# Fitting a minibinder to an acidic helical surface

How does a small protein hold on to a surface crowded with carboxylates? Glutamate and aspartate are well solvated in water, and covering them costs energy unless the partner offers charges or hydrogen bonds in return. The site considered here, on a MarR family transcriptional regulator from Micrococcaceae, poses that problem, with a few nonpolar side chains lying among its acids.

The target sequence is: MGKIRMQRAYSAPDGGYRILVDRLWPRGIAKEDAELDEWAKDVAPSPELRTWFNHREHRFDEFREQYIAELEDGPATEEAERLLELIKDQDDVVLVYATKDEEHNNAVVLLEFLDENL

The starting binder, 94 residues long, is: EESERERYRRILRRFSRLYFEQAREELREHRRRRGGSGRDLRRLIRRFLRRRRMFAFFERMFDDSSEDPREILRQFLSQFSRRNRREIERLLRQ

Co-folded model of the target and the binder:
Amino acid sequence: MGKIRMQRAYSAPDGGYRILVDRLWPRGIAKEDAELDEWAKDVAPSPELRTWFNHREHRFDEFREQYIAELEDGPATEEAERLLELIKDQDDVVLVYATKDEEHNNAVVLLEFLDENL
Amino acid sequence: EESERERYRRILRRFSRLYFEQAREELREHRRRRGGSGRDLRRLIRRFLRRRRMFAFFERMFDDSSEDPREILRQFLSQFSRRNRREIERLLRQ
Repeated sequence: MGKIRMQRAYSAPDGGYRILVDRLWPRGIAKEDAELDEWAKDVAPSPELRTWFNHREHRFDEFREQYIAELEDGPATEEAERLLELIKDQDDVVLVYATKDEEHNNAVVLLEFLDENL
Repeated sequence: EESERERYRRILRRFSRLYFEQAREELREHRRRRGGSGRDLRRLIRRFLRRRRMFAFFERMFDDSSEDPREILRQFLSQFSRRNRREIERLLRQ
């Protein structure tokens, strides 16, 4: 259906154009094993926003609002625009992320943003 | 410290007025153009409203939160590009 899907960095790679969207490299994964096509660290939430959120599920709605603001007109805008152009040339894009919370994370928000703006 | 919190809140309010005055000008310009996309207009409006909610959030943090006002300011600044950050820093120096 969509061009863009998500996968945890700790899951076995299963193809696609694989983009790491976290600011920090996933702990315990060797670079040669990650099978990443890109590391888009500048698209990730600001360190300040990440620290404020700190996996606190009750803060996720506000985290989503602020991260989208960073993507629309903030520190992540330039990289987000680059990704939007890149994705037009791909059939299968995989946003790779490290956290075990598969529902309340930055990759979920980024996927929603990219889908809405293609 | 409490003086610092109030100072940052006043600066937030000043920057908010400048930001939204500019944002409203951009919206008027888009509406005046023939060929302007309805989808593009809806995006501008969503961005405008999102930023309004964001400013309100930080205003409440300065009013209600026990957090260090310098940390609140740092988080606020992190939401903006370099251009907007420089403007906020200019206001801080006044």

All structures and binding effects here are predictions, with no binder made or tested.

The binder meets the target mainly through its arginine-rich helix 2 and its helix 3, while Y19 on helix 1 hydrogen-bonds to target D73. Each step places one or more mutations in the binder and compares the result with the parent sequence, meaning the best design up to that point.

## Helix 3 and the loop that follows

What happens when S78->A removes a hydroxyl from helix 3? The mutation is computed to be favorable, and it enters the parent sequence. The serine hydrogen-bonds to target S46 and rests against target E48, whereas alanine keeps only the E48 contact. Elsewhere, binder R43 gains a hydrogen bond to the backbone of target E116. Alanine's preference for helices may outweigh the lost bond, especially if water competes for it.

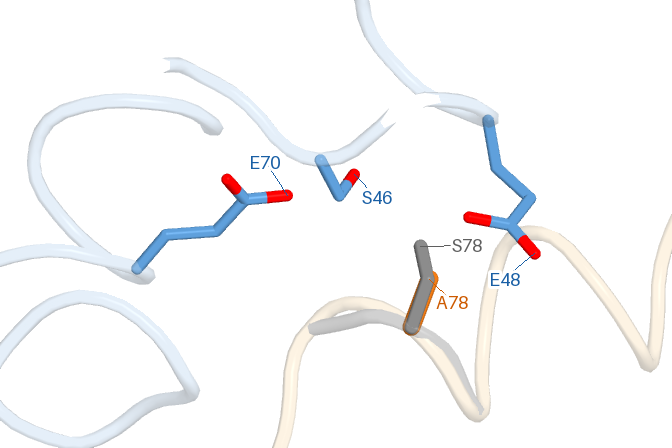
S78->A beside target S46, E48 and E70, with the old side chain gray, the new one orange and target residues blue. The close-ups each come from a single predicted structure, whose polar contacts are dashed; the text goes by what most predictions agree on, which may be fewer bonds.

Now suppose R47->H and R51->E in helix 2 come together with Q79->M in helix 3 and S81->L in the loop? The modelled interface deteriorates sharply, and the binder can no longer be placed reliably. In the parent sequence, R47 lies against target E72, R51 hydrogen-bonds to the backbone of target A69 and D73, and Q79 hydrogen-bonds to target E70. Trading a cation for an anion near so many acids is a plausible cause, but the four effects cannot be separated.

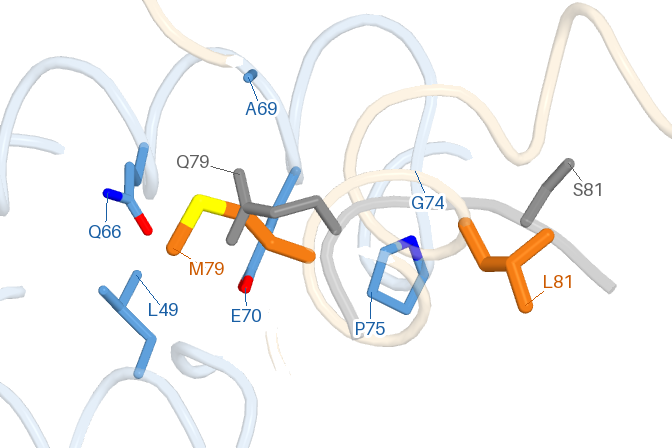
Q79->M and S81->L, overlaid on the parent pose, near target Q66, E70, G74 and P75.

How much does the loop mutation F80->L matter? It is computed to be strongly unfavorable. Both side chains only graze target G74 and P75, so the direct contacts explain little. However, binder Q75 leaves target W52, and binder Q79 exchanges its hydrogen bond to target E70 for one to Q66. The phenylalanine may help hold helix 3 in position.

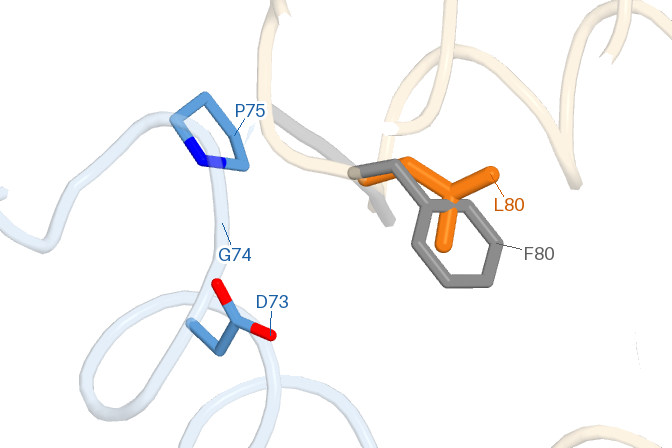
F80->L next to target D73, G74 and P75.

## Helix 2 and the margins of the site

What if F57->N puts a small amide in place of a ring on helix 2? The modelled interface deteriorates greatly. Phenylalanine packs against target W52 and E62, while asparagine merely brushes E62. Binder R50, F58 and Q75 also lose their packing against target E72, Q66 and W52, respectively, which suggests that the ring helps seat its neighbors.

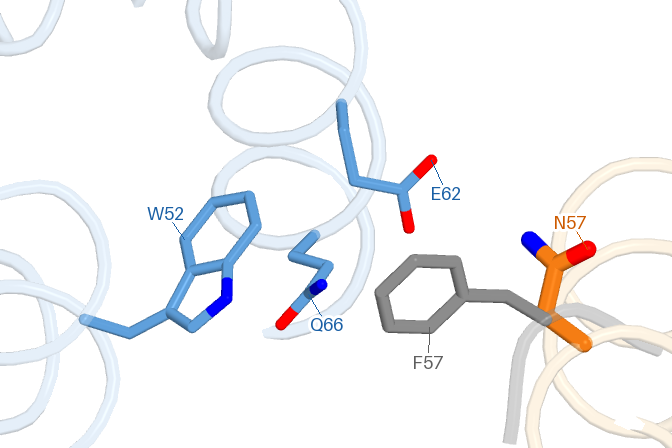
F57->N facing target W52, E62 and Q66.

Does R85->K, which keeps the charge on helix 4, make a difference? The computed effect is neutral, so the parent sequence stays. Arginine only skims target P75, and lysine has no lasting contact. The bond from binder R43 to the target E116 backbone also disappears, hinting that it was not the main source of the first step's gain.

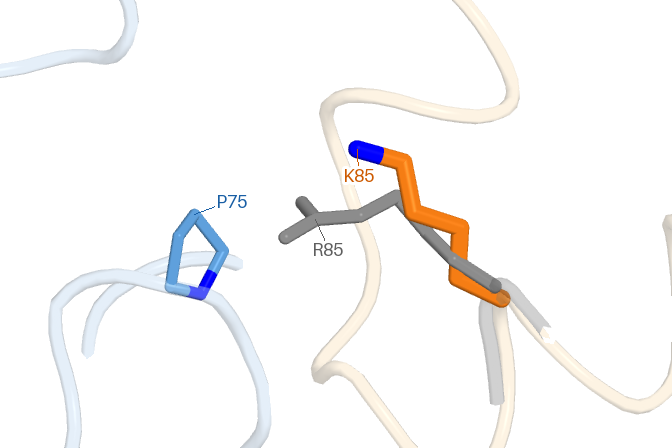
R85->K near target P75.

How does the binder respond to R46->K, R51->K, R74->Y and F80->L together? The combination is computed to be highly unfavorable, with no dependable docked arrangement. In the parent sequence, R46 forms a salt bridge with target E116, and R74 lightly touches target E48. Lysine keeps the charge but may not reproduce the backbone hydrogen bonds of R51. Still, F80->L is damaging alone, so we cannot blame the lysines.

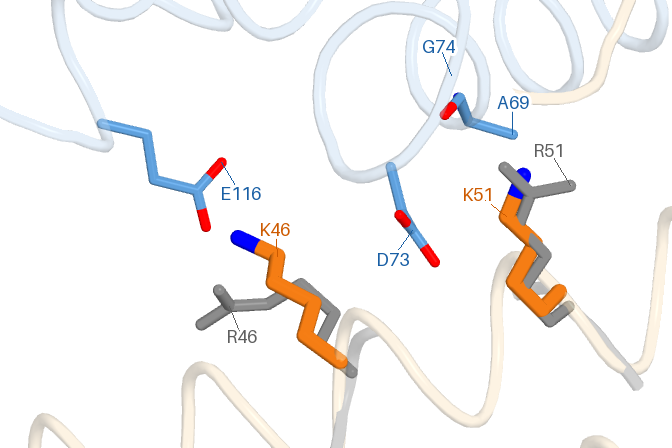
R51->K and R46->K, overlaid on the parent pose, with target A69, D73, G74 and E116.

And if R46->E reverses a charge on helix 2? The modelled interface holds about level, and the mutation is not retained. The salt bridge to target E116 vanishes, and glutamate finds no steady partner. Binder R50 also stops packing against target E72. An exposed ion pair can be worth little in water, which may be the case for R46.

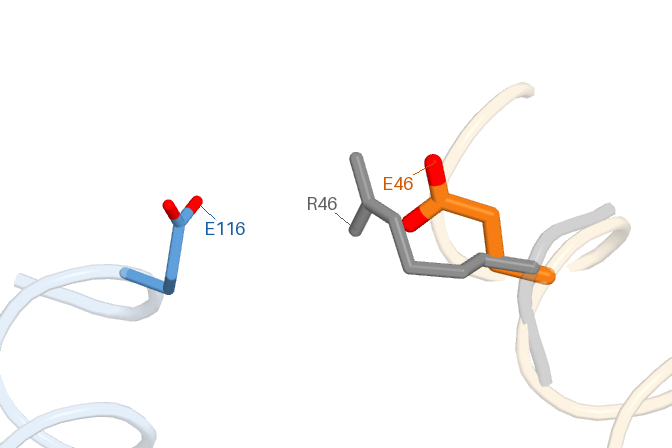
R46->E opposite target E116.

What does F57->L, an aliphatic side chain in place of an aromatic one, bring? A large deterioration of the modelled interface follows. Leucine loses the contact with target W52 and only grazes E62 and Q66, and binder F58 again comes away from Q66. Since both asparagine and leucine fare badly, this position seems to need the reach and flat face of a ring, beyond simple hydrophobicity.

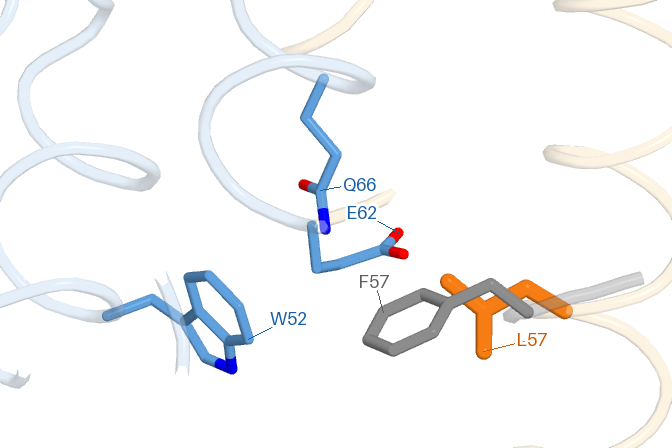
F57->L with target W52, E62 and Q66.

Where do R51->Y, F58->L, A78->Y and F80->L take the design? Together they are computed to be very unfavorable, and the binder's placement becomes uncertain. They remove the guanidinium that binds the target backbone at A69 and D73, take away the ring lying on target Q66, and add bulk beside target E48. Any of these could hurt, though the presence of F80->L again prevents a verdict on the others.

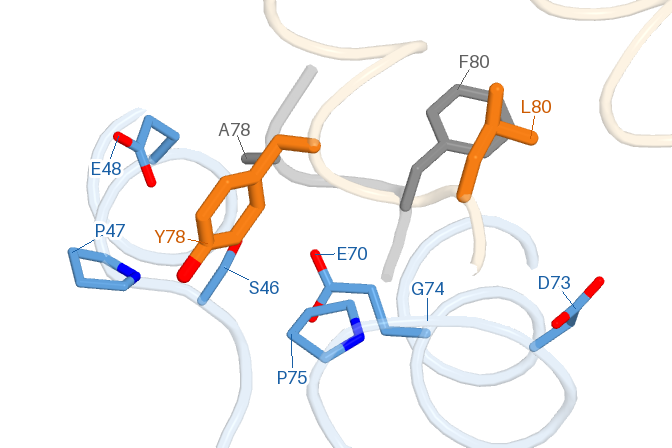
A78->Y and F80->L among target S46, P47, E48, E70, G74 and P75.

## Side chains facing the target's E62 to E72 stretch

What comes of R53->Y on helix 2? The modelled interface deteriorates markedly. Arginine makes a salt bridge with target E65, whereas tyrosine packs against E62 and E65 and hydrogen-bonds to E62. Binder R74 settles against target E48, but binder F58 loses target Q66. The new contacts apparently cannot replace the charge pairing and the F58 packing. Compare R46: two salt bridges can differ greatly in apparent value.

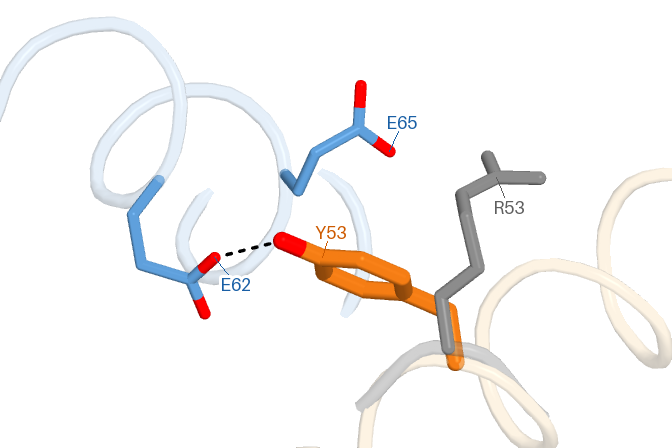
R53->Y beside target E62 and E65.

How does helix 3 take Q79->Y? This mutation is computed to be strongly unfavorable, leaving no trustworthy model of the complex. Glutamine fits against target Q66 and E70 and donates a hydrogen bond to E70. Tyrosine can donate one too, but its larger, rigid ring probably cannot do so within the same space.

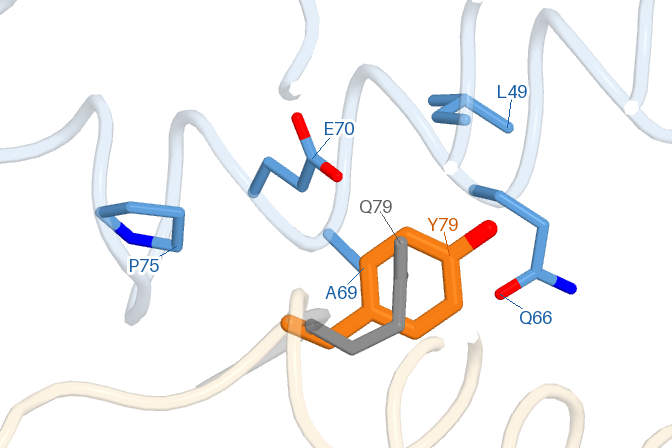
Q79->Y amid target L49, Q66, A69, E70 and P75.

What about Q79->N, accompanied by R43->Q, R74->Y and R85->F? Here the modelled interface deteriorates by a wide margin. Asparagine keeps the amide but is one carbon shorter, and it only brushes target Q66, E70 and their neighbors, without the E70 hydrogen bond. Binder Q43 loses the arginine's contacts with target E116 and N117, Y74 just grazes target E48, and F85 finds no partner. Binder R47 does gain packing against target D73. The shorter amide is a reasonable suspect, though three positive charges are removed as well.

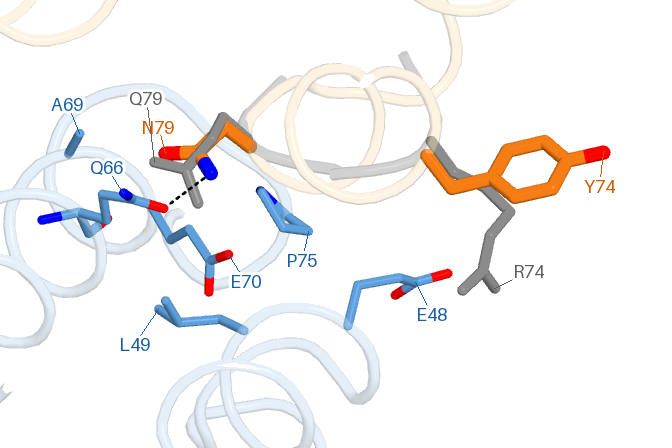
Q79->N and R74->Y with target E48, L49, Q66, A69 and E70.

Consider R46->I, R47->D, R50->S and F57->W, all on helix 2: what is their joint effect? It is computed to be severely unfavorable, and no reliable binding arrangement emerges. Three arginines that contact target E116, E72 and E65 are gone, an acid is added, and the ring beside target W52 grows. Poorer charge complementarity is a likely contributor, although no single mutation is isolated.

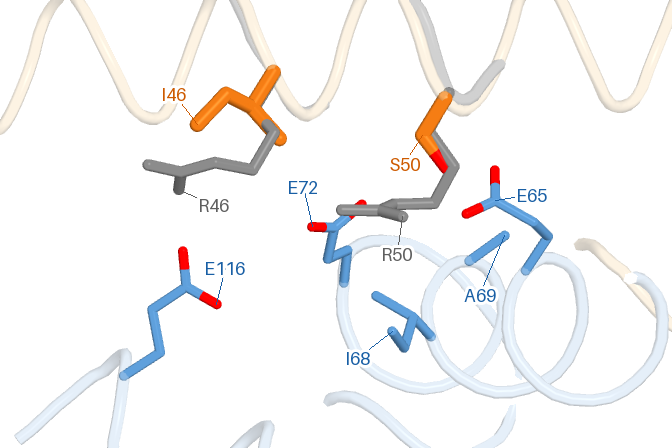
R50->S and R46->I, overlaid on the parent pose, near target E65, I68, A69, E72 and E116.

What does R50->V do by itself? The modelled interface deteriorates drastically, again without a well-defined placement. Although it lies near the like charge of target R64, binder R50 forms salt bridges with both target E65 and E72 and packs against I68 and A69. Arginine suits such a spot because it offers a nonpolar stem and a charged tip. Valine has neither the reach nor the charge, and it is a poorer helix former.

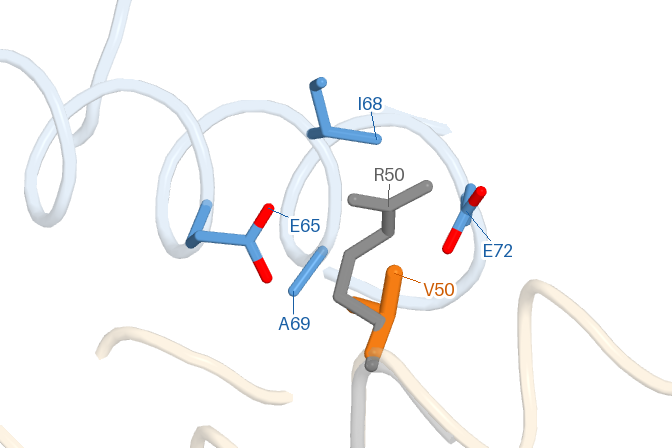
R50->V, overlaid on the parent pose, facing target E65, I68, A69 and E72.

## The loop near target G74 and the face of helix 2

Does the extra methyl group of S81->T change anything? The mutation is computed to be roughly neutral and is left behind. Serine lightly touches target D73, G74 and P75, while threonine packs against G74. Binder R43 loses its bond to the target E116 backbone, and these changes have no evident net effect.

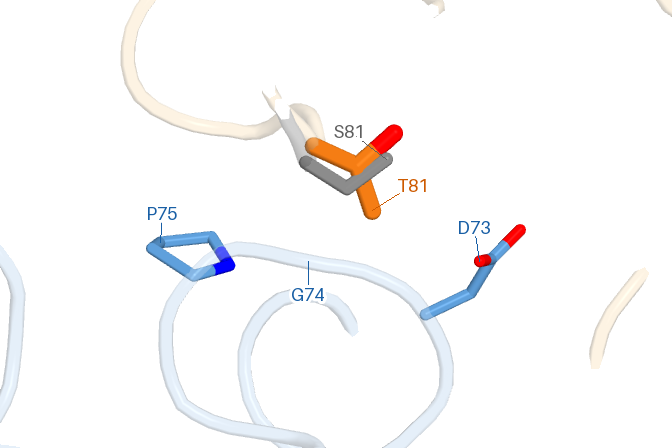
S81->T beside target D73, G74 and P75.

What of an amide at the same position, S81->N? The modelled interface improves, and N81 joins the parent sequence. Asparagine also packs against target G74, so that contact alone does not explain its advantage over threonine. Asparagine readily adopts the backbone angles found in turns, and it may suit this loop better.

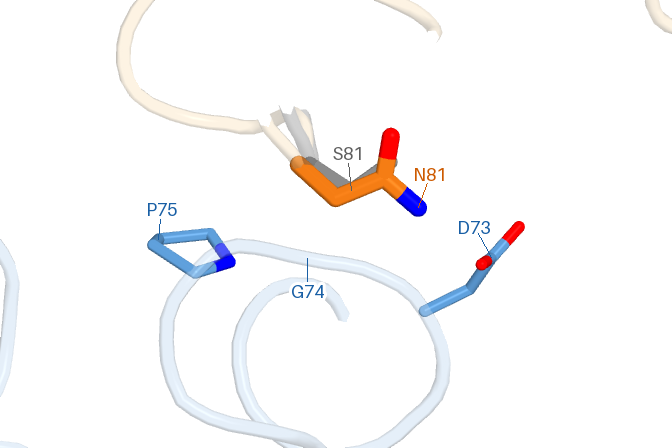
S81->N beside target D73, G74 and P75.

How do R43->K, F48->I, M54->V and D63->E on helix 2 work out together? The set is computed to be favorable, and all four are carried forward. Binder K43 packs against target N117, which the arginine by now only grazes. V54 packs against target Q66, where methionine had no steady contact. Positions 48 and 63 make no lasting target contact before or after. Meanwhile, binder R39 gains a hydrogen bond to the target N117 backbone, and R47 forms a salt bridge with target D73. The fit seems closer along the helix, but the credit belongs to the group.

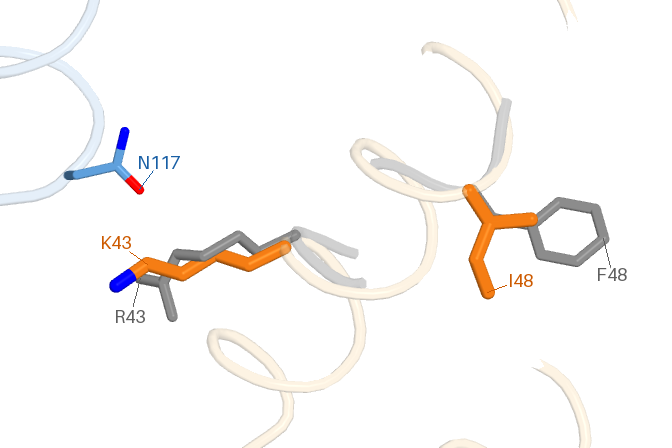
R43->K and F48->I, shown with target N117.

## The interface as a whole

This last variant is the best overall, combining S78->A and S81->N with R43->K, F48->I, M54->V and D63->E. Its interface is modelled with confidence and is computed to be far more favorable than that of the starting binder.

Its sequence is: EESERERYRRILRRFSRLYFEQAREELREHRRRRGGSGRDLRKLIRRILRRRRVFAFFERMFEDSSEDPREILRQFLAQFNRRNRREIERLLRQ

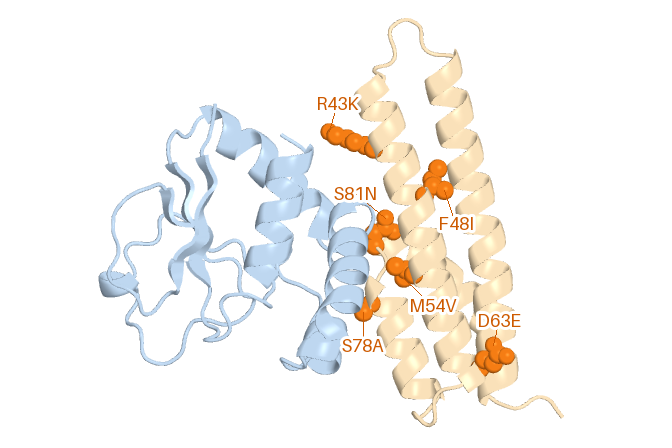
The final complex, with the target pale blue, the binder pale orange and side chains that differ from the start as orange spheres.

So what does this target want from a binder? The predictions favor long cationic side chains at its central acids: binder R50 spanning target E65 and E72, and R53 pairing with E65. Binder R47 and R51 add contacts around target A69, E72 and D73, although neither is varied alone. Charge appears less important at the margins, at binder positions 46 and 85.

The predictions also favor phenylalanine at binder position 57, against target W52, and glutamine at 79, bonded to target E70. Binder F58 lies on target Q66, a contact lost in several unfavorable steps, and F80 seems to provide indirect support. Alanine at 78 and asparagine at 81 are each preferred to serine.

The changes to avoid, on these models, are replacing R50 or R53 with uncharged residues, shrinking the rings at 57 or 80, and putting a bulky ring at 79.